Changing a minibinder at the surface of a NUDIX hydrolase

The target is a NUDIX hydrolase from the Terrabacteria group, possibly a single domain of the protein: MAKSLRIRPIALAAVRRGDDLLVYEGVDRVSDRRIFRPLGGGVEFGERAVEAVHRELREELGAELTNVSLLGVLENVFQWEGRPHHEIAFVFAADLVDASFYARDELGKVLDANDEVSWQPISRFTDADPSTPQLLPPGLLPLLSG

The starting minibinder has 69 residues: SREEEQEAVLAEAEELIEQGRAKKAIRLIHNFIQSEEEKALLGDILKEILIENGYMAFDNARLYERLMQ

Predicted complex (target, then binder):
């Protein structure tokens, strides 16, 4: 069956360590753009976004979340590796239950992928310098400050 | 037959994708594969399904590459 592109609901965890944000790094291999994005992933059929964010952090990091609250909803209509994508992102503020995650600057590779998870200073993303990696989805920075 | 099983597992993967369960679809196909020939065949088919449905980015793309490459 030929399938059309989908609008994807996703759930993201905005986990802070002071002025740092927990993110993974990705690279668009077509454009060579480097990006950072909070951990998370797709909302499944029958799942609430808050349930998805808990599930995804367990899957990606082996982490349990606490103090979870919705910060907002962002839209991301973008090209990735030469293909169109469309996401609706439920962004949750959250804390990690295991305090040991806060003691390290790099947390290793994401369990489901080969990307690096690390704490990055939020100030890294406030400049419009094209040589610096972008924080995705667009609109995340204002959401964190508001 | 093995060919019939391949068709059935692909249909199951498509059902998972309809439900937004792309990672589960990737793991299903990976767990089914018994040979490098099947990996290439079913991996390519799964890749096209994921692309056509807009799932081949970020975490889904990375999982696909880790398991199917």
């Amino acid at each position: 069956m030929a399938k059309s592109l989908r609008i994807r609901p996703i759930a993201l965890a905005a986990v802070r360590r002071g002025d740092d944000l927990l993110v993974y790094e990705g690279v668009d291999r077509v454009s060579d753009r480097r990006i950072f994005r909070p951990l998370g992933g797709g909302v499944e059929f029958g799942e609430r976004a808050v349930e998805a964010v808990h599930r995804e952090l367990r899957e990606e990091l082996g982490a349990e979340l606490t103090n979870v609250s919705l910060l907002g909803v962002l839209e991301n209509v973008f090209q990735w590796e030469g293909r169109p994508h469309h996401e609706i992102a439920f962004v949750f503020a959250a804390d990690l239950v295991d305090a040991s995650f806060y003691a390290r600057d790099e947390l290793g590779k994401v369990l489901d992928a080969n990307d690096e998870v690390s704490w990055q200073p939020i100030s890294r993303f406030t400049d419009a310098d094209p040589s610096t990696p972008q924080l995705l989805p667009p609109g995340l920075l204002p959401l964190l400050s508001g | 037959s093995r060919e019939e099983e391949q068709e059935a597992v692909l249909a199951e993967a498509e059902e998972l994708i309809e439900q937004g369960r792309a990672k589960k679809a990737i793991r299903l196909i990976h767990n089914f594969i018994q040979s490098e020939e099947e990996k290439a065949l079913l991996g390519d088919i799964l890749k096209e399904i994921l692309i056509e449905n807009g799932y081949m980015a970020f975490d889904n793309a990375r999982l696909y590459e880790r398991l199917m490459q």

The site combines basic target residues (R6, R8, R29, R83), acidic ones (E44, E56, E60, D112) and a nonpolar patch (I35, F78, W80). The binder meets it with four helices and their connecting loops. All structures and binding outcomes here are computed predictions, not assay results. Each design is made from the parent sequence, the best one so far.

Binder Y55 rests against target R6 and R8. Is Y to I at position 55 favourable or unfavourable for binding? It is predicted to be favourable, and this design becomes the parent sequence. I55 touches both arginines too, while binder N53 gains a backbone hydrogen bond with target R6. A compact, branched nonpolar side chain may help this loop settle against the target.

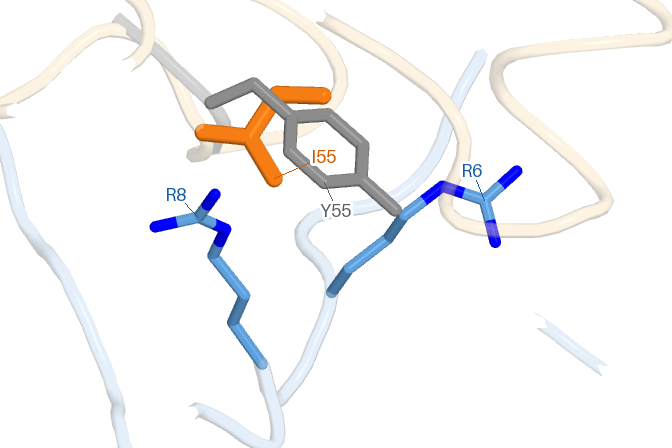
Y to I at position 55, with the old side chain gray, the new one orange, and target R6 and R8 blue. Throughout, dashed lines are the polar contacts of just the one model drawn; a bond that most other predictions lack is treated as absent in the text.

Binder R21 forms a salt bridge with target E44, and binder N60 hydrogen-bonds to target R8. How would binding shift with R to H at position 21 and N to H at position 60? It would likely weaken greatly. The model finds no reliable placement for the binder, so contacts cannot show which histidine is responsible.

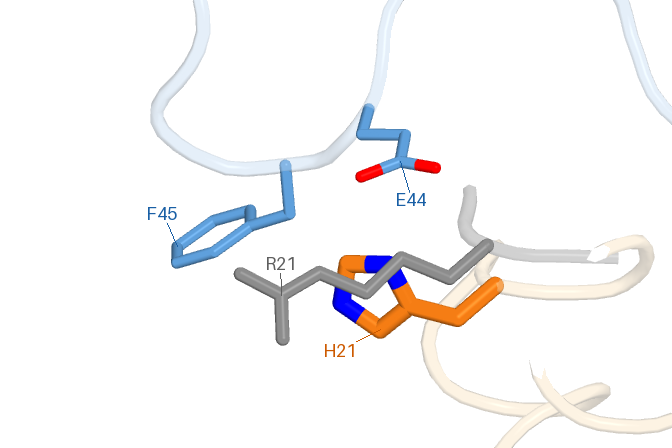
R to H at position 21, with target E44 and F45.

Binder E52 lies against target K3, and binder E65 pairs with target R29. With E to K at position 52 and E to N at position 65, does the binder still hold on as well? Yes, about as well in the prediction, and the parent sequence stays. Both new residues only graze the target, suggesting that the original contacts contribute little.

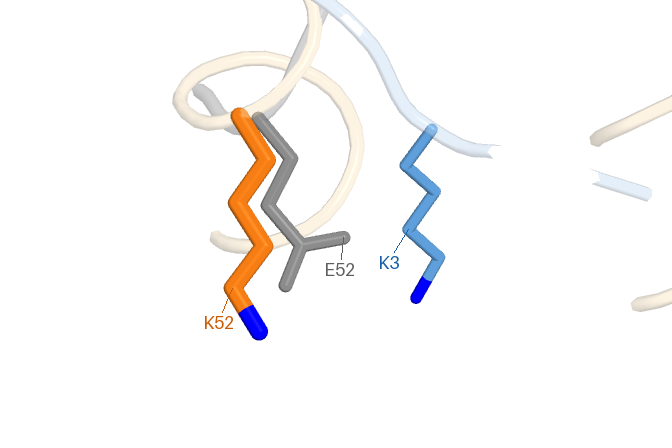
E to K at position 52, with target K3.

Binder K24 pairs with target E44, while binder D59 pairs with target R8 and touches G41. Would K to R at position 24 and D to M at position 59 strengthen the grip? No, the predicted grip weakens. R24 has no stable partner, and M59 lies against target Y24, E60 and V110. Losing two salt bridges is a plausible cause.

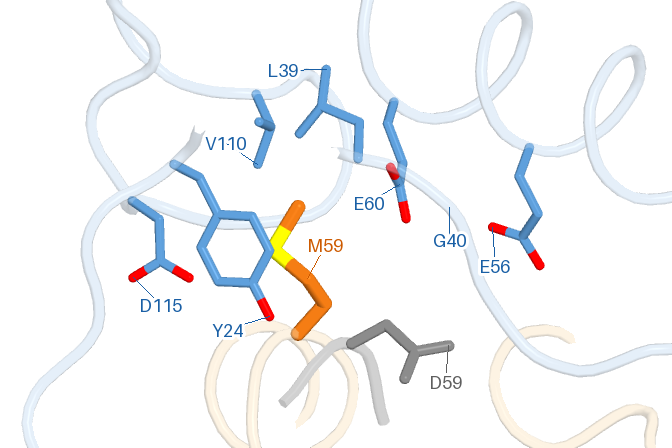
D to M at position 59, with target residues including Y24, E56, E60 and V110.

Binder R21 pairs with target E44, and binder N53 hydrogen-bonds to target R6. Does binding survive R to Y at position 21 and N to D at position 53 intact? No, it is expected to weaken. Y21 trades the salt bridge for a hydrogen bond to the backbone of target F45, and D53 forms a salt bridge with target R6. These reasonable-looking contacts do not explain the decline.

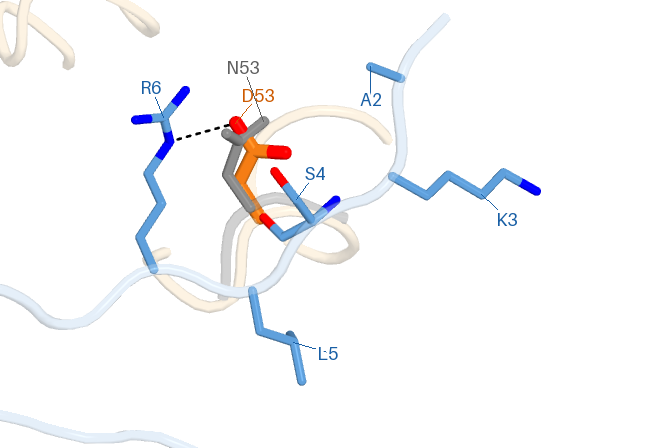
N to D at position 53, with target K3, S4, L5 and R6.

Binder I51 leans on target R83, and binder R21 still pairs with target E44. Which binds more strongly, the parent sequence or a design with R to K at position 21 and I to E at position 51? The new design is predicted to be stronger, and both changes carry forward. E51 adds a salt bridge to target R83, K21 touches target E44 without one, and binder F58 gains contact with target Y24, I35 and L136. The new charge pair may help, though neither change is tested alone.

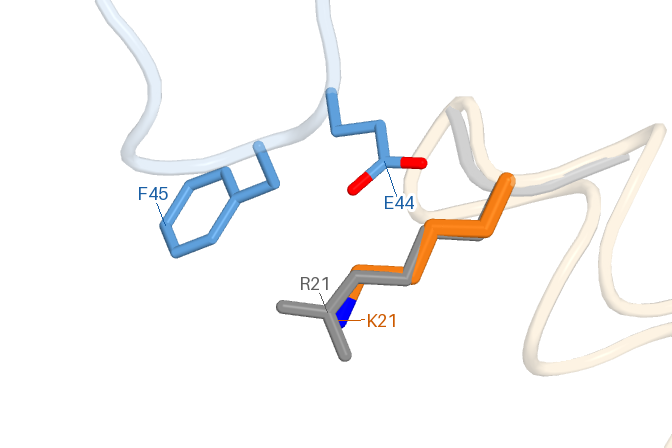
R to K at position 21, with target E44 and F45.

Binder I17 only brushes target R6, whereas binder D59 forms a salt bridge with target R8. Are I to E at position 17 and D to S at position 59 favourable together? They are predicted to be strongly unfavourable, with no dependable bound arrangement. Removing the charge that meets R8 or disturbing the binder's first helix could each contribute.

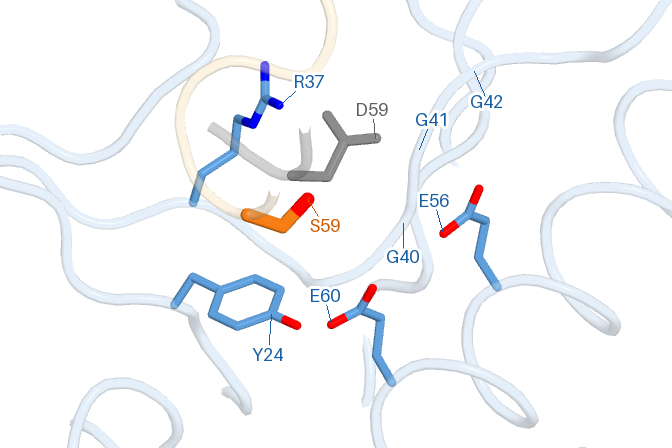
D to S at position 59, with target residues including G41, G42, E56 and E60.

Binder I55 sits against target R6 and R8. How would binding shift with I to Q at position 55? It is predicted to weaken sharply. Q55 scarcely reaches R8, and binder A57 and F58 lose contact with target W80 and Y24, respectively. A polar amide probably makes a poor partner for the hydrocarbon stems of the arginines, loosening the whole loop.

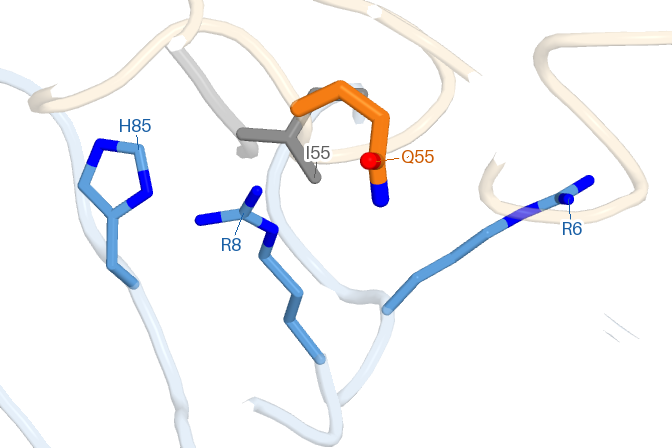
I to Q at position 55, with target R6, R8 and H85.

Binder F58 nestles among target Y24, I35, R37, F78, W80, E87 and L136, and binder N60 hydrogen-bonds to target R8. With F to G at position 58 and N to I at position 60, does the binder hold on as well? No, its modelled hold is far weaker. G58 hardly meets the target, and I60 touches R8 without the hydrogen bond. Emptying the aromatic pocket is a likely cost, although both changes may contribute.

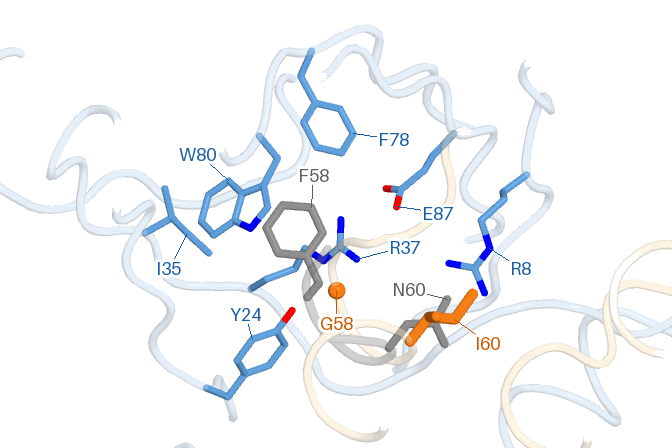
F to G at position 58 and N to I at position 60, with target residues including R8, Y24, F78 and W80.

Binder N53 hydrogen-bonds to target R6, and binder R62 touches target Y24 and pairs with E60. Would N to T at position 53 and R to W at position 62 tighten the grip? No, predicted binding stays roughly where it was, and neither change is kept. T53 preserves the backbone bond to R6, while W62 lies on target Y24, G26 and I35. Added packing may offset the lost polar contacts.

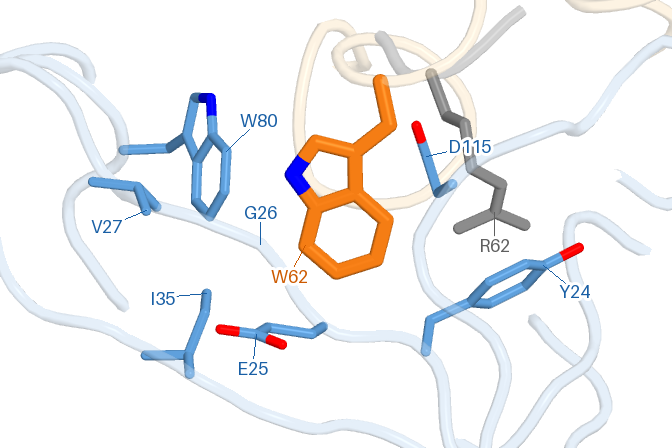
R to W at position 62, with target residues including Y24, G26 and I35.

Binder E65 forms a salt bridge with target R29. Does binding survive E to D at position 65 intact? Yes, it is computed to be about the same, and the parent sequence stays. D65 keeps the bridge, so the shorter acid apparently reaches far enough.

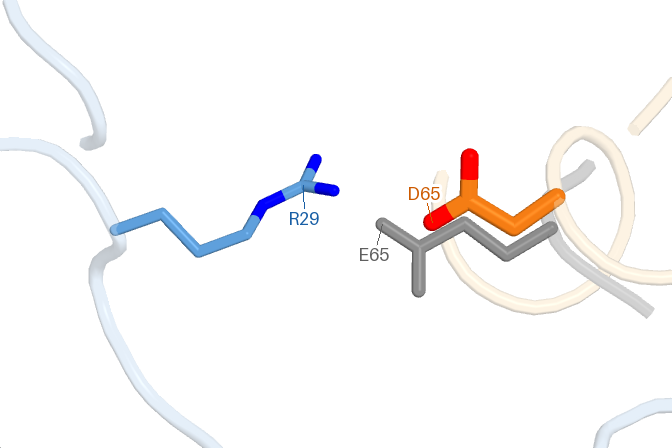
E to D at position 65, with target R29.

Binder Q19 shares a backbone hydrogen bond with target F45. Which binds more strongly, the parent sequence or the design with Q to I at position 19? The parent sequence does, in the prediction. I19 keeps the bond and adds packing on F45, but binder K24 loses its salt bridge with target E44. The local gain may come at the expense of the neighbouring fit.

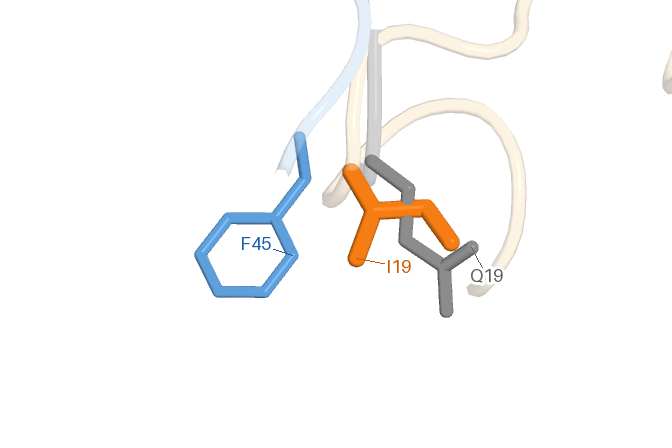
Q to I at position 19, with target F45.

Binder G20 lightly touches target V43 and E44, and binder M56 skims target W80 and H85. Are G to L at position 20 and M to Y at position 56 favourable or unfavourable? The prediction is strongly unfavourable, and the binder cannot be placed with confidence. Both residues sit in loops, where extra bulk or the loss of glycine's backbone freedom might distort the shape.

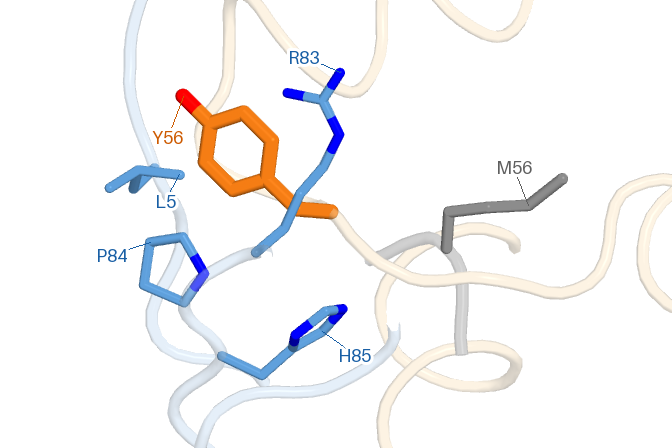
M to Y at position 56, overlaid on the parent sequence's pose, with target L5, R83, P84 and H85.

Binder K21 rests on target E44, and binder I55 on target R6 and R8. How would binding shift with K to R at position 21 and I to L at position 55? It is expected to weaken. R21 regains its salt bridge and L55 touches both arginines, but binder K24 loses its bridge to target E44 and binder F58 loses contact with target Y24. Either the longer base or leucine's different branching could be responsible.

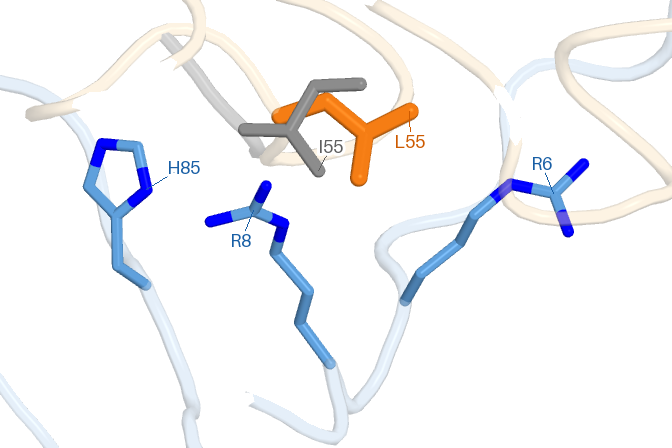
I to L at position 55, with target R6, R8 and H85.

Binder K21 touches target E44, and binder N60 hydrogen-bonds to target R8. With K to R at position 21 and N to T at position 60, is the hold as good as before? No, the predicted hold is weaker. T60 keeps the hydrogen bond and R21 adds a salt bridge, so the contacts offer no explanation. Arginine at 21 is common to this design and the previous one, which makes it a suspect.

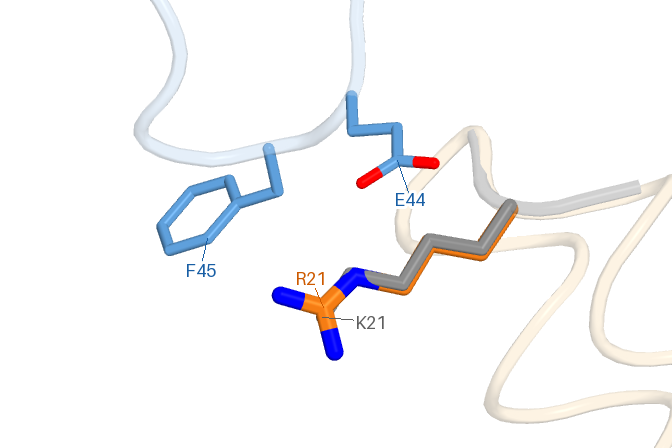
K to R at position 21, with target E44 and F45.

Binder N53 meets target R6 through both backbone and side chain, and binder E65 pairs with target R29. Would N to R at position 53 and E to D at position 65 strengthen the grip? Yes, predicted binding strengthens, and this becomes the parent sequence. D65 keeps its bridge and looks neutral alone, which points to R53. That arginine retains the backbone bond and packing but brings a like charge near R6. The benefit may be indirect, since binder K23 gains a salt bridge with target E59 and binder R62 gains contact with target A113.

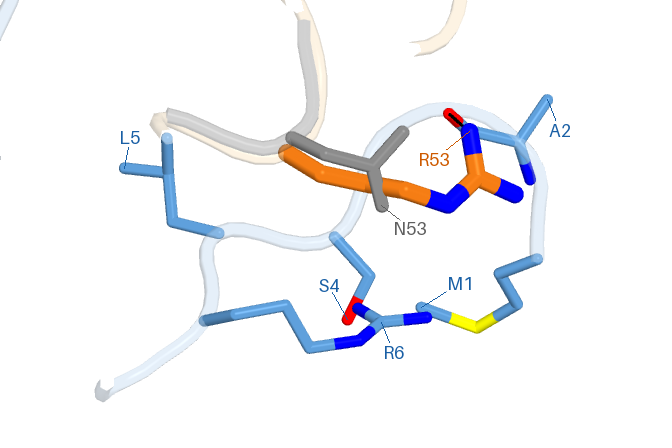
N to R at position 53, with target residues including S4, L5 and R6.

Binder Q19 bonds to the backbone of target F45, and binder L63 lies against target D112. Does binding survive Q to E at position 19 and L to Y at position 63 intact? No, it weakens in the model. Both contacts persist and E19 adds packing on F45, but binder R27 loses its salt bridge with target D112 and binder F58 loses target Y24. Those losses may account for the result.

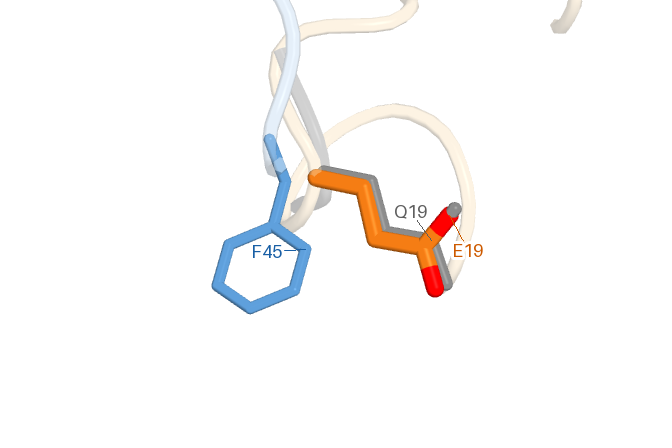
Q to E at position 19, with target F45.

Binder Q19 has its backbone bond with target F45, and binder I55 covers target R6 and R8. Which binds more strongly, the parent sequence or a design with Q to N at position 19 and I to N at position 55? The parent sequence is predicted to be far stronger. N19 keeps its bond and touches F45, but N55 only grazes R8, and binder N60 loses its hydrogen bond there. The resemblance to glutamine at 55 suggests that lost nonpolar packing is again a cost.

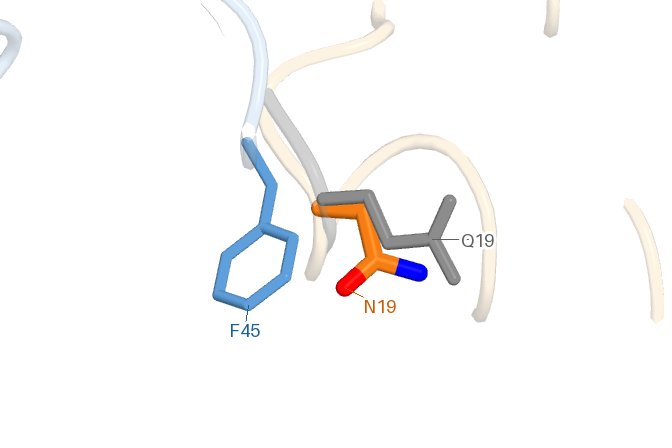
Q to N at position 19, with target F45.

The best design overall carries R to K at position 21, I to E at position 51, N to R at position 53, Y to I at position 55 and E to D at position 65. It is predicted to bind far better than the starting design, with a confidently modelled interface.

Its sequence is: SREEEQEAVLAEAEELIEQGKAKKAIRLIHNFIQSEEEKALLGDILKEILEERGIMAFDNARLYDRLMQ

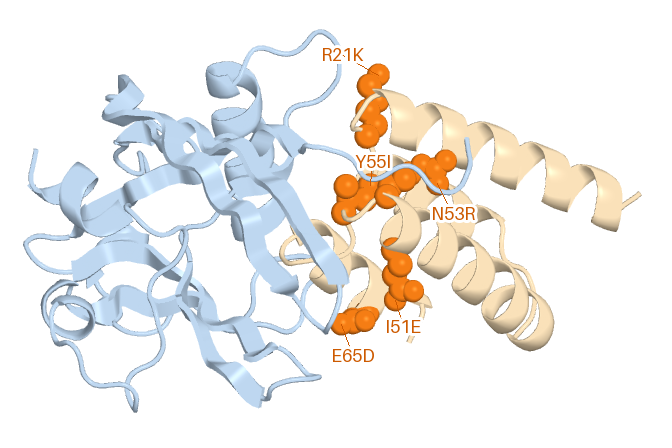
The final complex, with the target pale blue, the binder pale orange and the side chains that differ from the start as orange spheres.

The predictions favor a binder anchored by a nonpolar loop, with isoleucine at 55 against target R6 and R8 and phenylalanine at 58 in the pocket around target Y24, I35, F78 and W80. Beside that loop, binder D59 and N60 give target R8 a salt bridge and a hydrogen bond. Every design replacing 58, 59 or 60 fares worse, though always alongside a second change.

Around this core, the favored design matches charges: binder E51 meets target R83, binder K23 meets target E56, E59 and E60, binder K24 meets target E44, and binder R27 and R66 meet target D112. The predictions also lean toward lysine at 21, glutamine at 19 and arginine at 53, the last two making backbone bonds to target F45 and R6. Position 65 looks tolerant, as 52 and 62 may be.

The predictions argue against polar amides at 55, an empty pocket at 58, and enlarging loop positions 20 and 56 together. They also caution against judging a change by one added contact, since a new salt bridge or extra packing on target F45 can accompany weaker modelled binding.